A helical minibinder against a bacterial sulfotransferase

The target is a bacterial sulfotransferase, or possibly one domain of it. The site is a mostly helical surface where nonpolar side chains lie among charged and polar ones.

Target sequence: MNYLFICGTARSGTTAMWRLVTADERLVIGLERYSKHSSHHALTTDLFTPERFLELRAGDTFYPNLCEFDPYYEKVGALLAHAEYVGDKIPKLFNFLDTLFANIPTAKVIFMLRNIIDVATSFESRANSIQDKSWPETRKTQAAIKEWRNSLLMLKKYHHDDRVFPVIYEEFFAANSSIEPLYQFLGLEPTQAAHLAHQTLLAQNLQLEIKRRKRELSVEGVQQICETAPFALYREVLRTIRAK

Starting binder: MKIPKFLKENMEQLKKPFIELLYFYMYGDFTEEEEKIFDEIIKFFFKSLKELLKLEKDYKKRQKKKKE

Backbone model:
């Protein structure tokens, strides 16, 4: 059994990657199924047996509503018996990679990276939404910069580790991009479903980029990025990723 | 007050081209020399924005004192 995780700063495209990956029935990945276990350094292989994965417990996740997809879990149950990869999408897992690899030495990680402007804009939008009670109103641009810095430091730490596959969101979802490097990392051949899912996500991403160009980031957010964002670290990490 | 609105509108107008420069910087495949040039452009714009924010704060403080 192989283990696959998806992480990265919140709003860096981890859900889009989850949709791509789970379009392949050989890959059974939860949607923040074990976020509490991650935060307690307790992601272990026993969580991904069919019996355990299908039984939601109170201590498993901060997002129990995401785990209550009855049709998904019925499909997943049948898929788990024949899955090549099992795992979870947990954005904040990037903070806990040391303990993940201590607990599951063979785990593979897809690590999403996105530009700070889009990340911070999404943080501000979520924080300012009256209807979004799950996102703290204080989790804005400064929080985005802090999380982004920490994710960059972890990418720098693990950039030579072949268990970590860094993905630059803007390049992976660009019109001429390929899923072949991702599938080489997985040791799998891409299916027709995977190619179709990738093309669908490229089309959806184009529409989202049009919306993001509406300049939603506040003047205060721009100031905070200019004052404190680690652009030199970002450029170093990008050059490292692109050299591979 | 016209002055606070004017300052706010000008900061919003300055923000737009700066965000486009930041996107260009983030997406571009630049040499280290080119990146240094962009660092200076970003630094110059940031200093200008910071001075505009300080000007707004000082103006508001001065108008508030006149009303007292």
């Amino acid at each position: 059994m192989n283990y696959l995780f998806i992480c990265g700063t919140a709003r860096s495209g981890t859900t889009a990657m989850w949709r791509l990956v789970t379009a392949d029935e050989r890959l059974v990945i939860g949607l923040e199924r074990y976020s509490k276990h991650s935060s307690h350094h307790a992601l272990t292989t026993d969580l991904f047996t069919p019996e355990r994965f299908l039984e939601l417990r109170a201590g498993d996740t901060f997002y129990p509503n995401l785990c209550e997809f009855d049709p998904y879990y019925e499909k997943v149950g049948a898929l788990l018996a024949h899955a090549e990869y099992v795992g979870d999408k947990i954005p904040k897992l990037f903070n806990f990679l040391d303990t993940l690899f201590a607990n599951i030495p063979t785990a593979k990680v897809i690590f999403m990276l996105r530009n700070i402007i889009d990340v911070a804009t999404s943080f501000e939008s979520r924080a300012n939404s009256i209807q979004d009670k799950s996102w703290p109103e204080t989790r804005k641009t400064q929080a985005a910069i802090k999380e982004w810095r920490n994710s960059l430091l972890m990418l720098k730490k693990y950039h030579h580790d072949d268990r970590v596959f860094p993905v630059i969101y803007e390049e992976f979802f660009a019109a001429n991009s390929s899923i072949e490097p991702l599938y080489q990392f997985l040791g799998l051949e891409p299916t027709q479903a995977a190619h179709l899912a990738h093309q669908t996500l490229l089309a959806q991403n184009l529409q989202l980029e049009i919306k993001r160009r509406k300049r939603e980031l506040s003047v205060e957010g721009v100031q905070q990025i200019c004052e404190t964002a680690p652009f030199a670290l970002y450029r170093e990490v990008l050059r490292t990723i692109r050299a591979k | 007050m016209k002055i606070p609105k004017f300052l706010k509108e000008n900061m919003e107008q300055l923000k737009k081209p700066f965000i486009e420069l930041l996107y260009f910087y983030m997406y571009g495949d630049f040499t280290e020399e080119e990146e240094k040039i962009f660092d200076e452009i970003i630094k110059f714009f940031f200093k200008s924005l910071k001075e505009l924010l300080k000007l707004e704060k000082d103006y508001k403080k001065r108008q508030k004192k006149k009303k007292e």

The binder has 68 residues, so every residue numbered above 100 here belongs to the target. Its first helix lies across the target's Ile117, Asp118, Val222 and Phe231, while its second meets Val219, Gln223, Cys226, Glu227 and Arg235. All structures and binding outcomes are predictions, with no measurements behind them. Each mutant is built on the best design so far, the incumbent, and replaces it only if predicted to be better.

The first mutant changes phenylalanine 18 to valine and tyrosine 25 to phenylalanine. On the first helix, Phe18 rests against Val222 and Cys226, while Tyr25 touches Phe231 and hydrogen-bonds to Arg235. For predicted binding, the pair is inconsequential. Val18 keeps only Val222 and Phe25 grazes Arg235, but the binder's Leu22 now reaches Phe231, which may compensate.

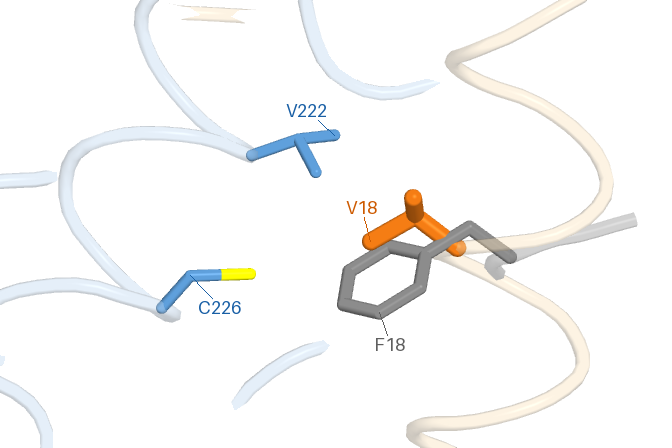
Phenylalanine 18 to valine beside Val222 and Cys226, with the old side chain gray, the new one orange and target residues blue. Dashes in these pictures mark polar contacts in a single prediction; the discussion ignores those that don't recur across predictions.

Phenylalanine 46 to glycine removes a second-helix ring that lies against Gln223, Cys226 and Glu227. The mutant shows a large gain in predicted affinity and becomes the incumbent. The Gly46 backbone hydrogen-bonds to Gln223, Lys47 meets Glu227, and Leu49 meets Gln223. The ring probably keeps this helix from settling against the target.

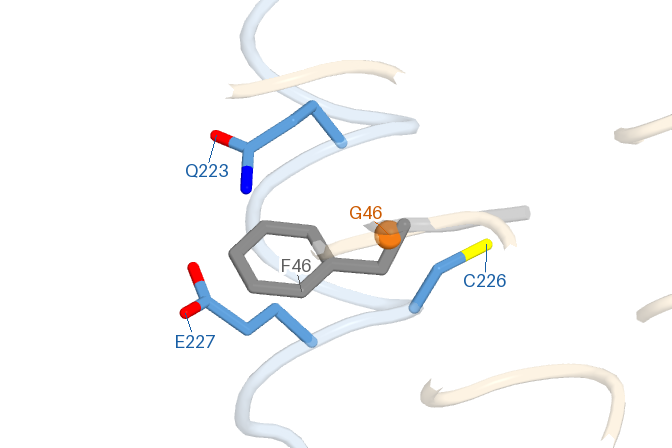
Phenylalanine 46 to glycine near Gln223, Cys226 and Glu227, with the old binder laid onto the new pose.

Glutamate 12 to lysine comes with glutamate 32 to histidine. Glu12, on the first helix, touches Val219; Glu32, on the second, has no lasting partner. The result is a binder predicted to be about equivalent to the incumbent. Neither new residue engages the target, suggesting that both positions are peripheral.

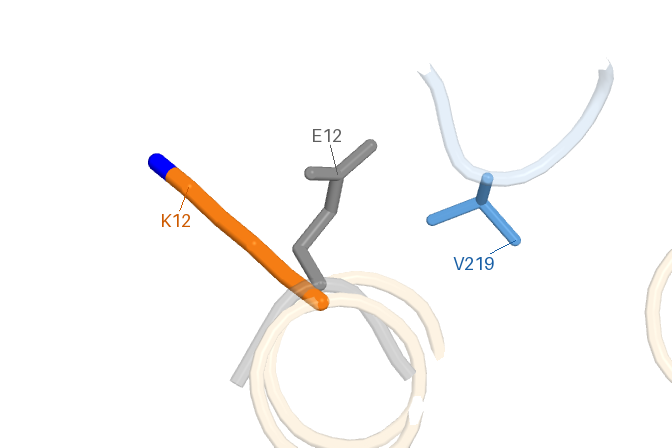
Glutamate 12 to lysine near the target's Val219.

Tyrosine 25 to arginine replaces the ring that meets Phe231 and Arg235. Modelled binding is neither appreciably tighter nor looser. Arg25 keeps both neighbors, though it brings positive charge close to Arg235, which loses its salt bridge with the binder's Asp39. The long arginine side chain may stand in for the ring's packing.

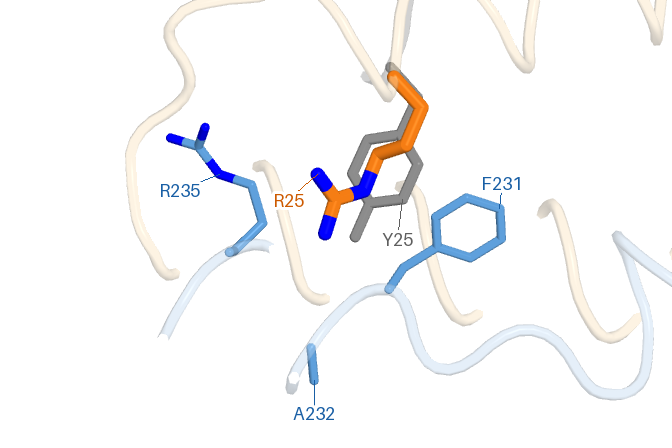
Tyrosine 25 to arginine beside Phe231 and Arg235.

Methionine 11 to glycine is paired with lysine 50 to leucine. Met11 touches Val219, while Lys50, on the second helix, lies against Gln223 and forms a salt bridge with Glu227. Grafting these onto the incumbent loosens its predicted grip. Gly11 loses contact, Leu50 keeps only Gln223, and the Gly46 hydrogen bond disappears. Lost packing, lost charge pairing or a more flexible first helix could each contribute.

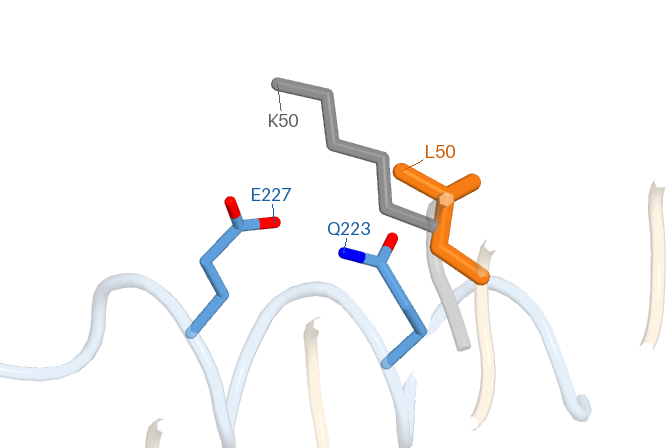
Lysine 50 to leucine beside Gln223 and Glu227.

The next mutant carries tyrosine 27 to histidine and glycine 46 to threonine. Tyr27, on the first helix, hydrogen-bonds to Asn115 and touches Glu170; Gly46 bonds to Gln223 through its backbone. The pair is harmful to predicted binding. His27 hydrogen-bonds to Tyr234 instead, and Thr46 trades the backbone bond for contact with Cys226 and Glu227. Renewed bulk at position 46 is a plausible cause, though the histidine may share responsibility.

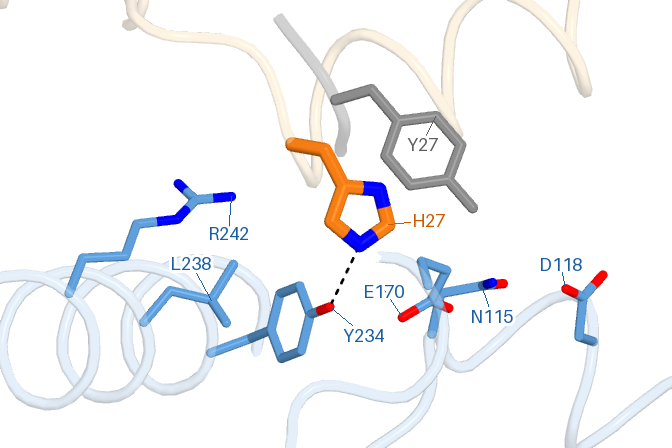
Tyrosine 27 to histidine among Asn115, Glu170 and Tyr234.

Glutamate 35 to lysine reverses a second-helix charge that pairs with Arg235 and Arg239. Compared with the incumbent, the mutant shows essentially no change in computed affinity. Lys35 still lies against Arg235 despite their like charges. The salt bridges apparently contribute little, as is common where water competes for the charges.

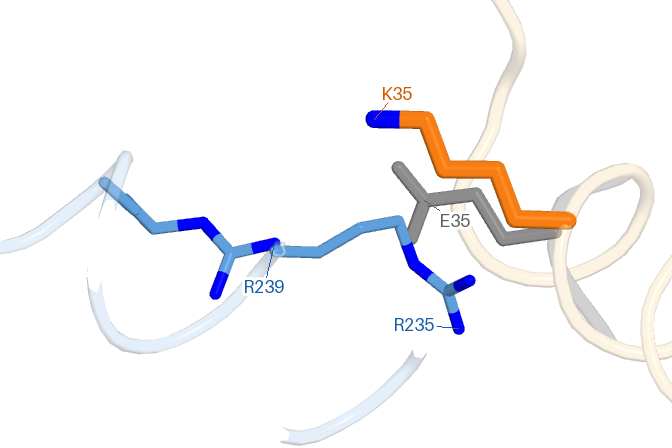
Glutamate 35 to lysine near Arg235 and Arg239.

Proline 4 to leucine accompanies tyrosine 27 to phenylalanine. Pro4 makes no persistent contact, whereas Tyr27 meets Asn115 and Glu170. Together the substitutions yield a binder predicted to be tighter, and both are kept. Phe27 touches the same two residues without a hydrogen bond, and Leu4 stays off the target. A plain ring may cost less to strip of water, or leucine may steady the start of the first helix.

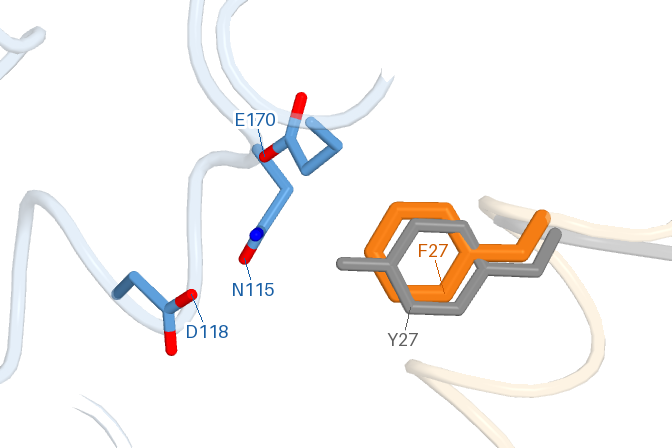
Tyrosine 27 to phenylalanine beside Asn115, Asp118 and Glu170.

Tyrosine 23 to arginine is combined with glutamate 35 to glutamine. Tyr23, on the first helix, lies against Ile117 and Asp118 and hydrogen-bonds to the latter; Glu35 pairs with Arg235 and Arg239. The combination is expected to make the binder looser. Arg23 keeps Ile117 and forms a salt bridge with Asp118, while Gln35 merely touches Arg235. Since position 35 tolerates lysine, losing the tyrosine is the likelier cause.

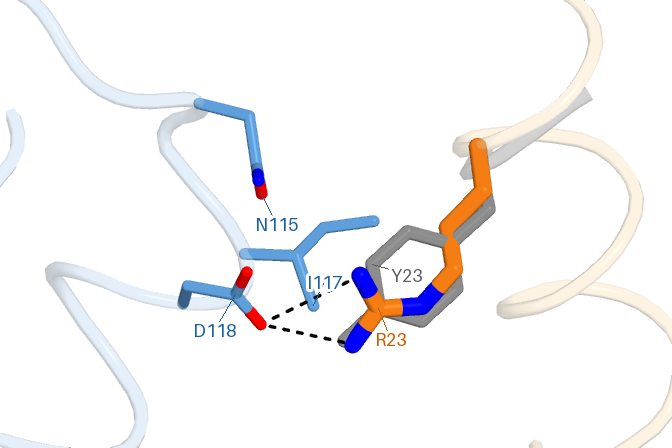
Tyrosine 23 to arginine beside Asn115, Ile117 and Asp118.

Isoleucine 19 to tyrosine and aspartate 39 to serine alter a first-helix contact with Val222 and a second-helix salt bridge with Arg235. Adding them to the incumbent weakens its modelled grip. Tyr19 extends to Glu216 and hydrogen-bonds to the Leu217 backbone, while Ser39 loses the target. The Arg25 mutant sheds the same salt bridge without evident cost, so the bulky tyrosine may fit less well than its added contacts suggest.

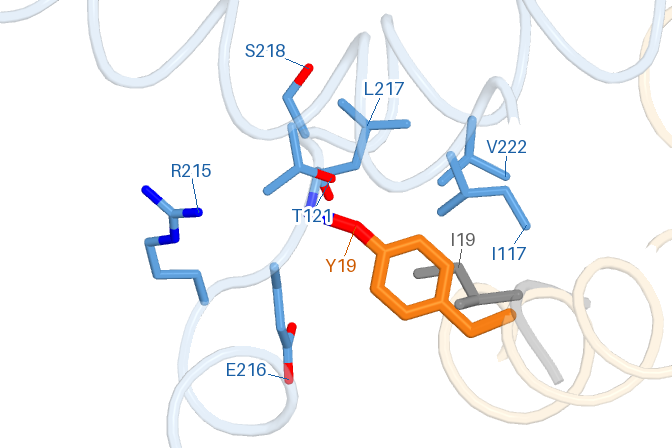
Isoleucine 19 to tyrosine near Glu216, Leu217 and Val222.

Tyrosine 25 to leucine comes with isoleucine 42 to glutamate. Tyr25 meets Phe231 and Arg235, and Ile42, on the second helix, touches Cys226. The effect on predicted binding is harmful. Leu25 only brushes Arg235, and Glu42 sits against Cys226 and Phe231. A carboxylate on this nonpolar patch is probably costly, although reduced packing at position 25 may also count.

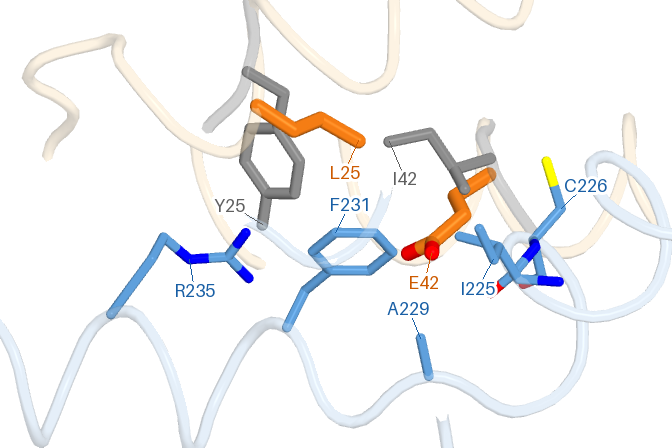
Isoleucine 42 to glutamate and tyrosine 25 to leucine around Cys226, Phe231 and Arg235.

Tyrosine 23 to phenylalanine removes the hydroxyl beside Asp118, while phenylalanine 30 to lysine changes a loop residue with no regular target contact. This mutant shows a large loss of predicted affinity. Phe23 touches Asn115 and Ile117 but no longer holds Asp118, Lys30 stays unengaged, and the binder's Met26 loses Ile116 and Trp148. The missing hydrogen bond is the likeliest explanation, though an effect on the loop is possible.

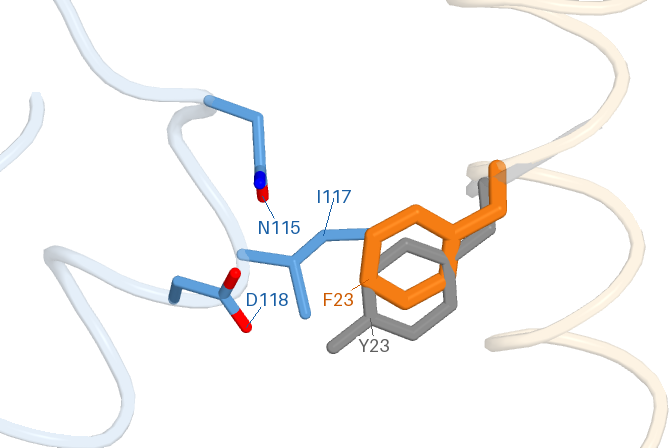
Tyrosine 23 to phenylalanine beside Asn115, Ile117 and Asp118.

Lysine 15 to glycine is paired with phenylalanine 27 to tyrosine. Lys15, on the first helix, forms a salt bridge with Glu216, hydrogen-bonds to the Leu217 backbone and touches Val219; Phe27 meets Asn115 and Glu170. The pair yields a looser binder in the prediction. Tyr27 regains its bond to Asn115, but Gly15 only skims the surface, and Met11 and Glu12 lose Val219. Both the lost lysine contacts and the restored hydroxyl may matter.

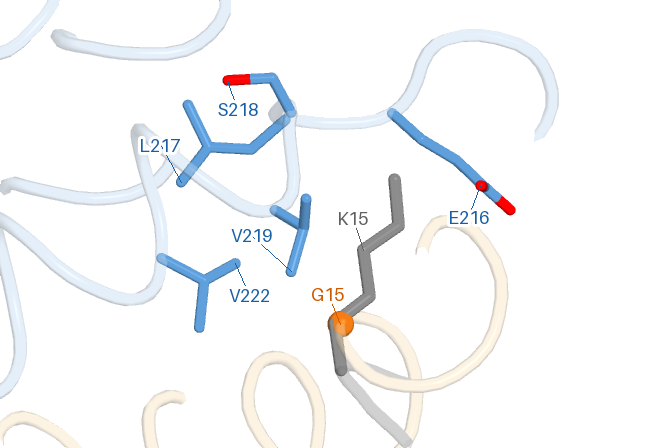
Lysine 15 to glycine near Glu216, Leu217, Val219 and Val222.

Leucine 21 to asparagine, in the first helix, and threonine 31 to tyrosine, in the loop, replace residues with no stable target contact. They are predicted to make the binder tighter, and this mutant becomes the incumbent. Neither new residue engages the target. The binder's Ile42 gains Phe231 while other contacts lapse, so the interface offers no clear explanation.

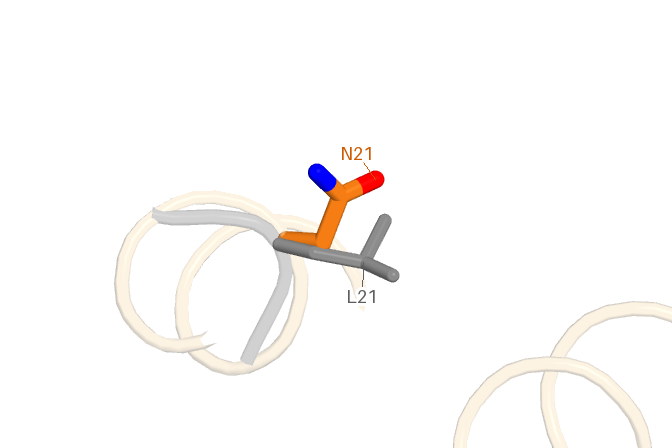
Leucine 21 to asparagine, with no target residue close enough to draw.

Lysine 43 to arginine changes a second-helix residue that has no steady partner on the target. Placing it on the incumbent loosens the predicted grip. Yet Arg43 hydrogen-bonds to the backbones of Cys226, Glu227 and Ala229. These contacts do not account for the loss, though the cost of desolvating arginine might.

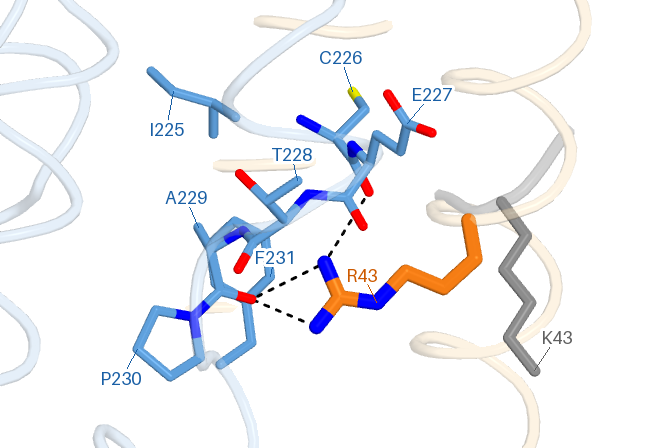
Lysine 43 to arginine near Cys226, Glu227, Thr228 and Ala229.

Tyrosine 23 to methionine comes with glutamate 56 to asparagine. Tyr23 holds Ile117 and Asp118, while Glu56, on the second helix, sits near the like-charged Glu220. The pair is very harmful to predicted binding. No reliable bound arrangement emerges, so new contacts cannot be described. Loss of the tyrosine is the probable cause, in keeping with the other mutants at position 23.

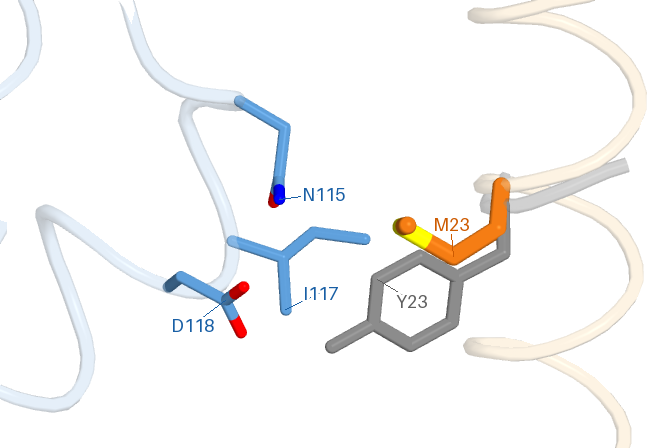
Tyrosine 23 to methionine, drawn with Asn115, Ile117 and Asp118.

The best design overall carries proline 4 to leucine, leucine 21 to asparagine, tyrosine 27 to phenylalanine, threonine 31 to tyrosine and phenylalanine 46 to glycine. It is predicted to bind far better than the starting binder, through a confidently modelled interface.

Its sequence: MKILKFLKENMEQLKKPFIENLYFYMFGDFYEEEEKIFDEIIKFFGKSLKELLKLEKDYKKRQKKKKE

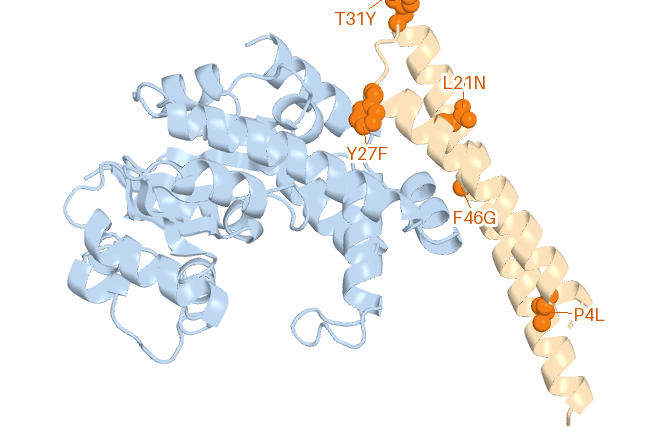
The whole final complex, with the target pale blue, the binder pale orange and side chains that differ from the start as orange spheres.

The predictions favor a first helix with tyrosine at position 23, offering a ring to the target's Ile117 and a hydroxyl to Asp118. They also favor lysine at 15 for Glu216 and the Leu217 backbone, and phenylalanine at 27 beside Asn115 and Glu170, although all three preferences rest on paired substitutions. The binder's nonpolar Met11, Ile19, Leu22, Met26, Ile42, Leu49 and Leu53 cover the target's Ile117, Val219, Val222, Cys226 and Phe231, while Lys50 pairs with Glu227.

The clearest preference from a single substitution is glycine at position 46, where the second helix appears to need room. Positions 25 and 35, facing Arg235, each tolerate even a positive charge. The predictions argue against replacing Tyr23, against bulk at 46 and arginine at 43, and more tentatively against a large ring at 19 or an acid at 42, even where the substitution adds contacts.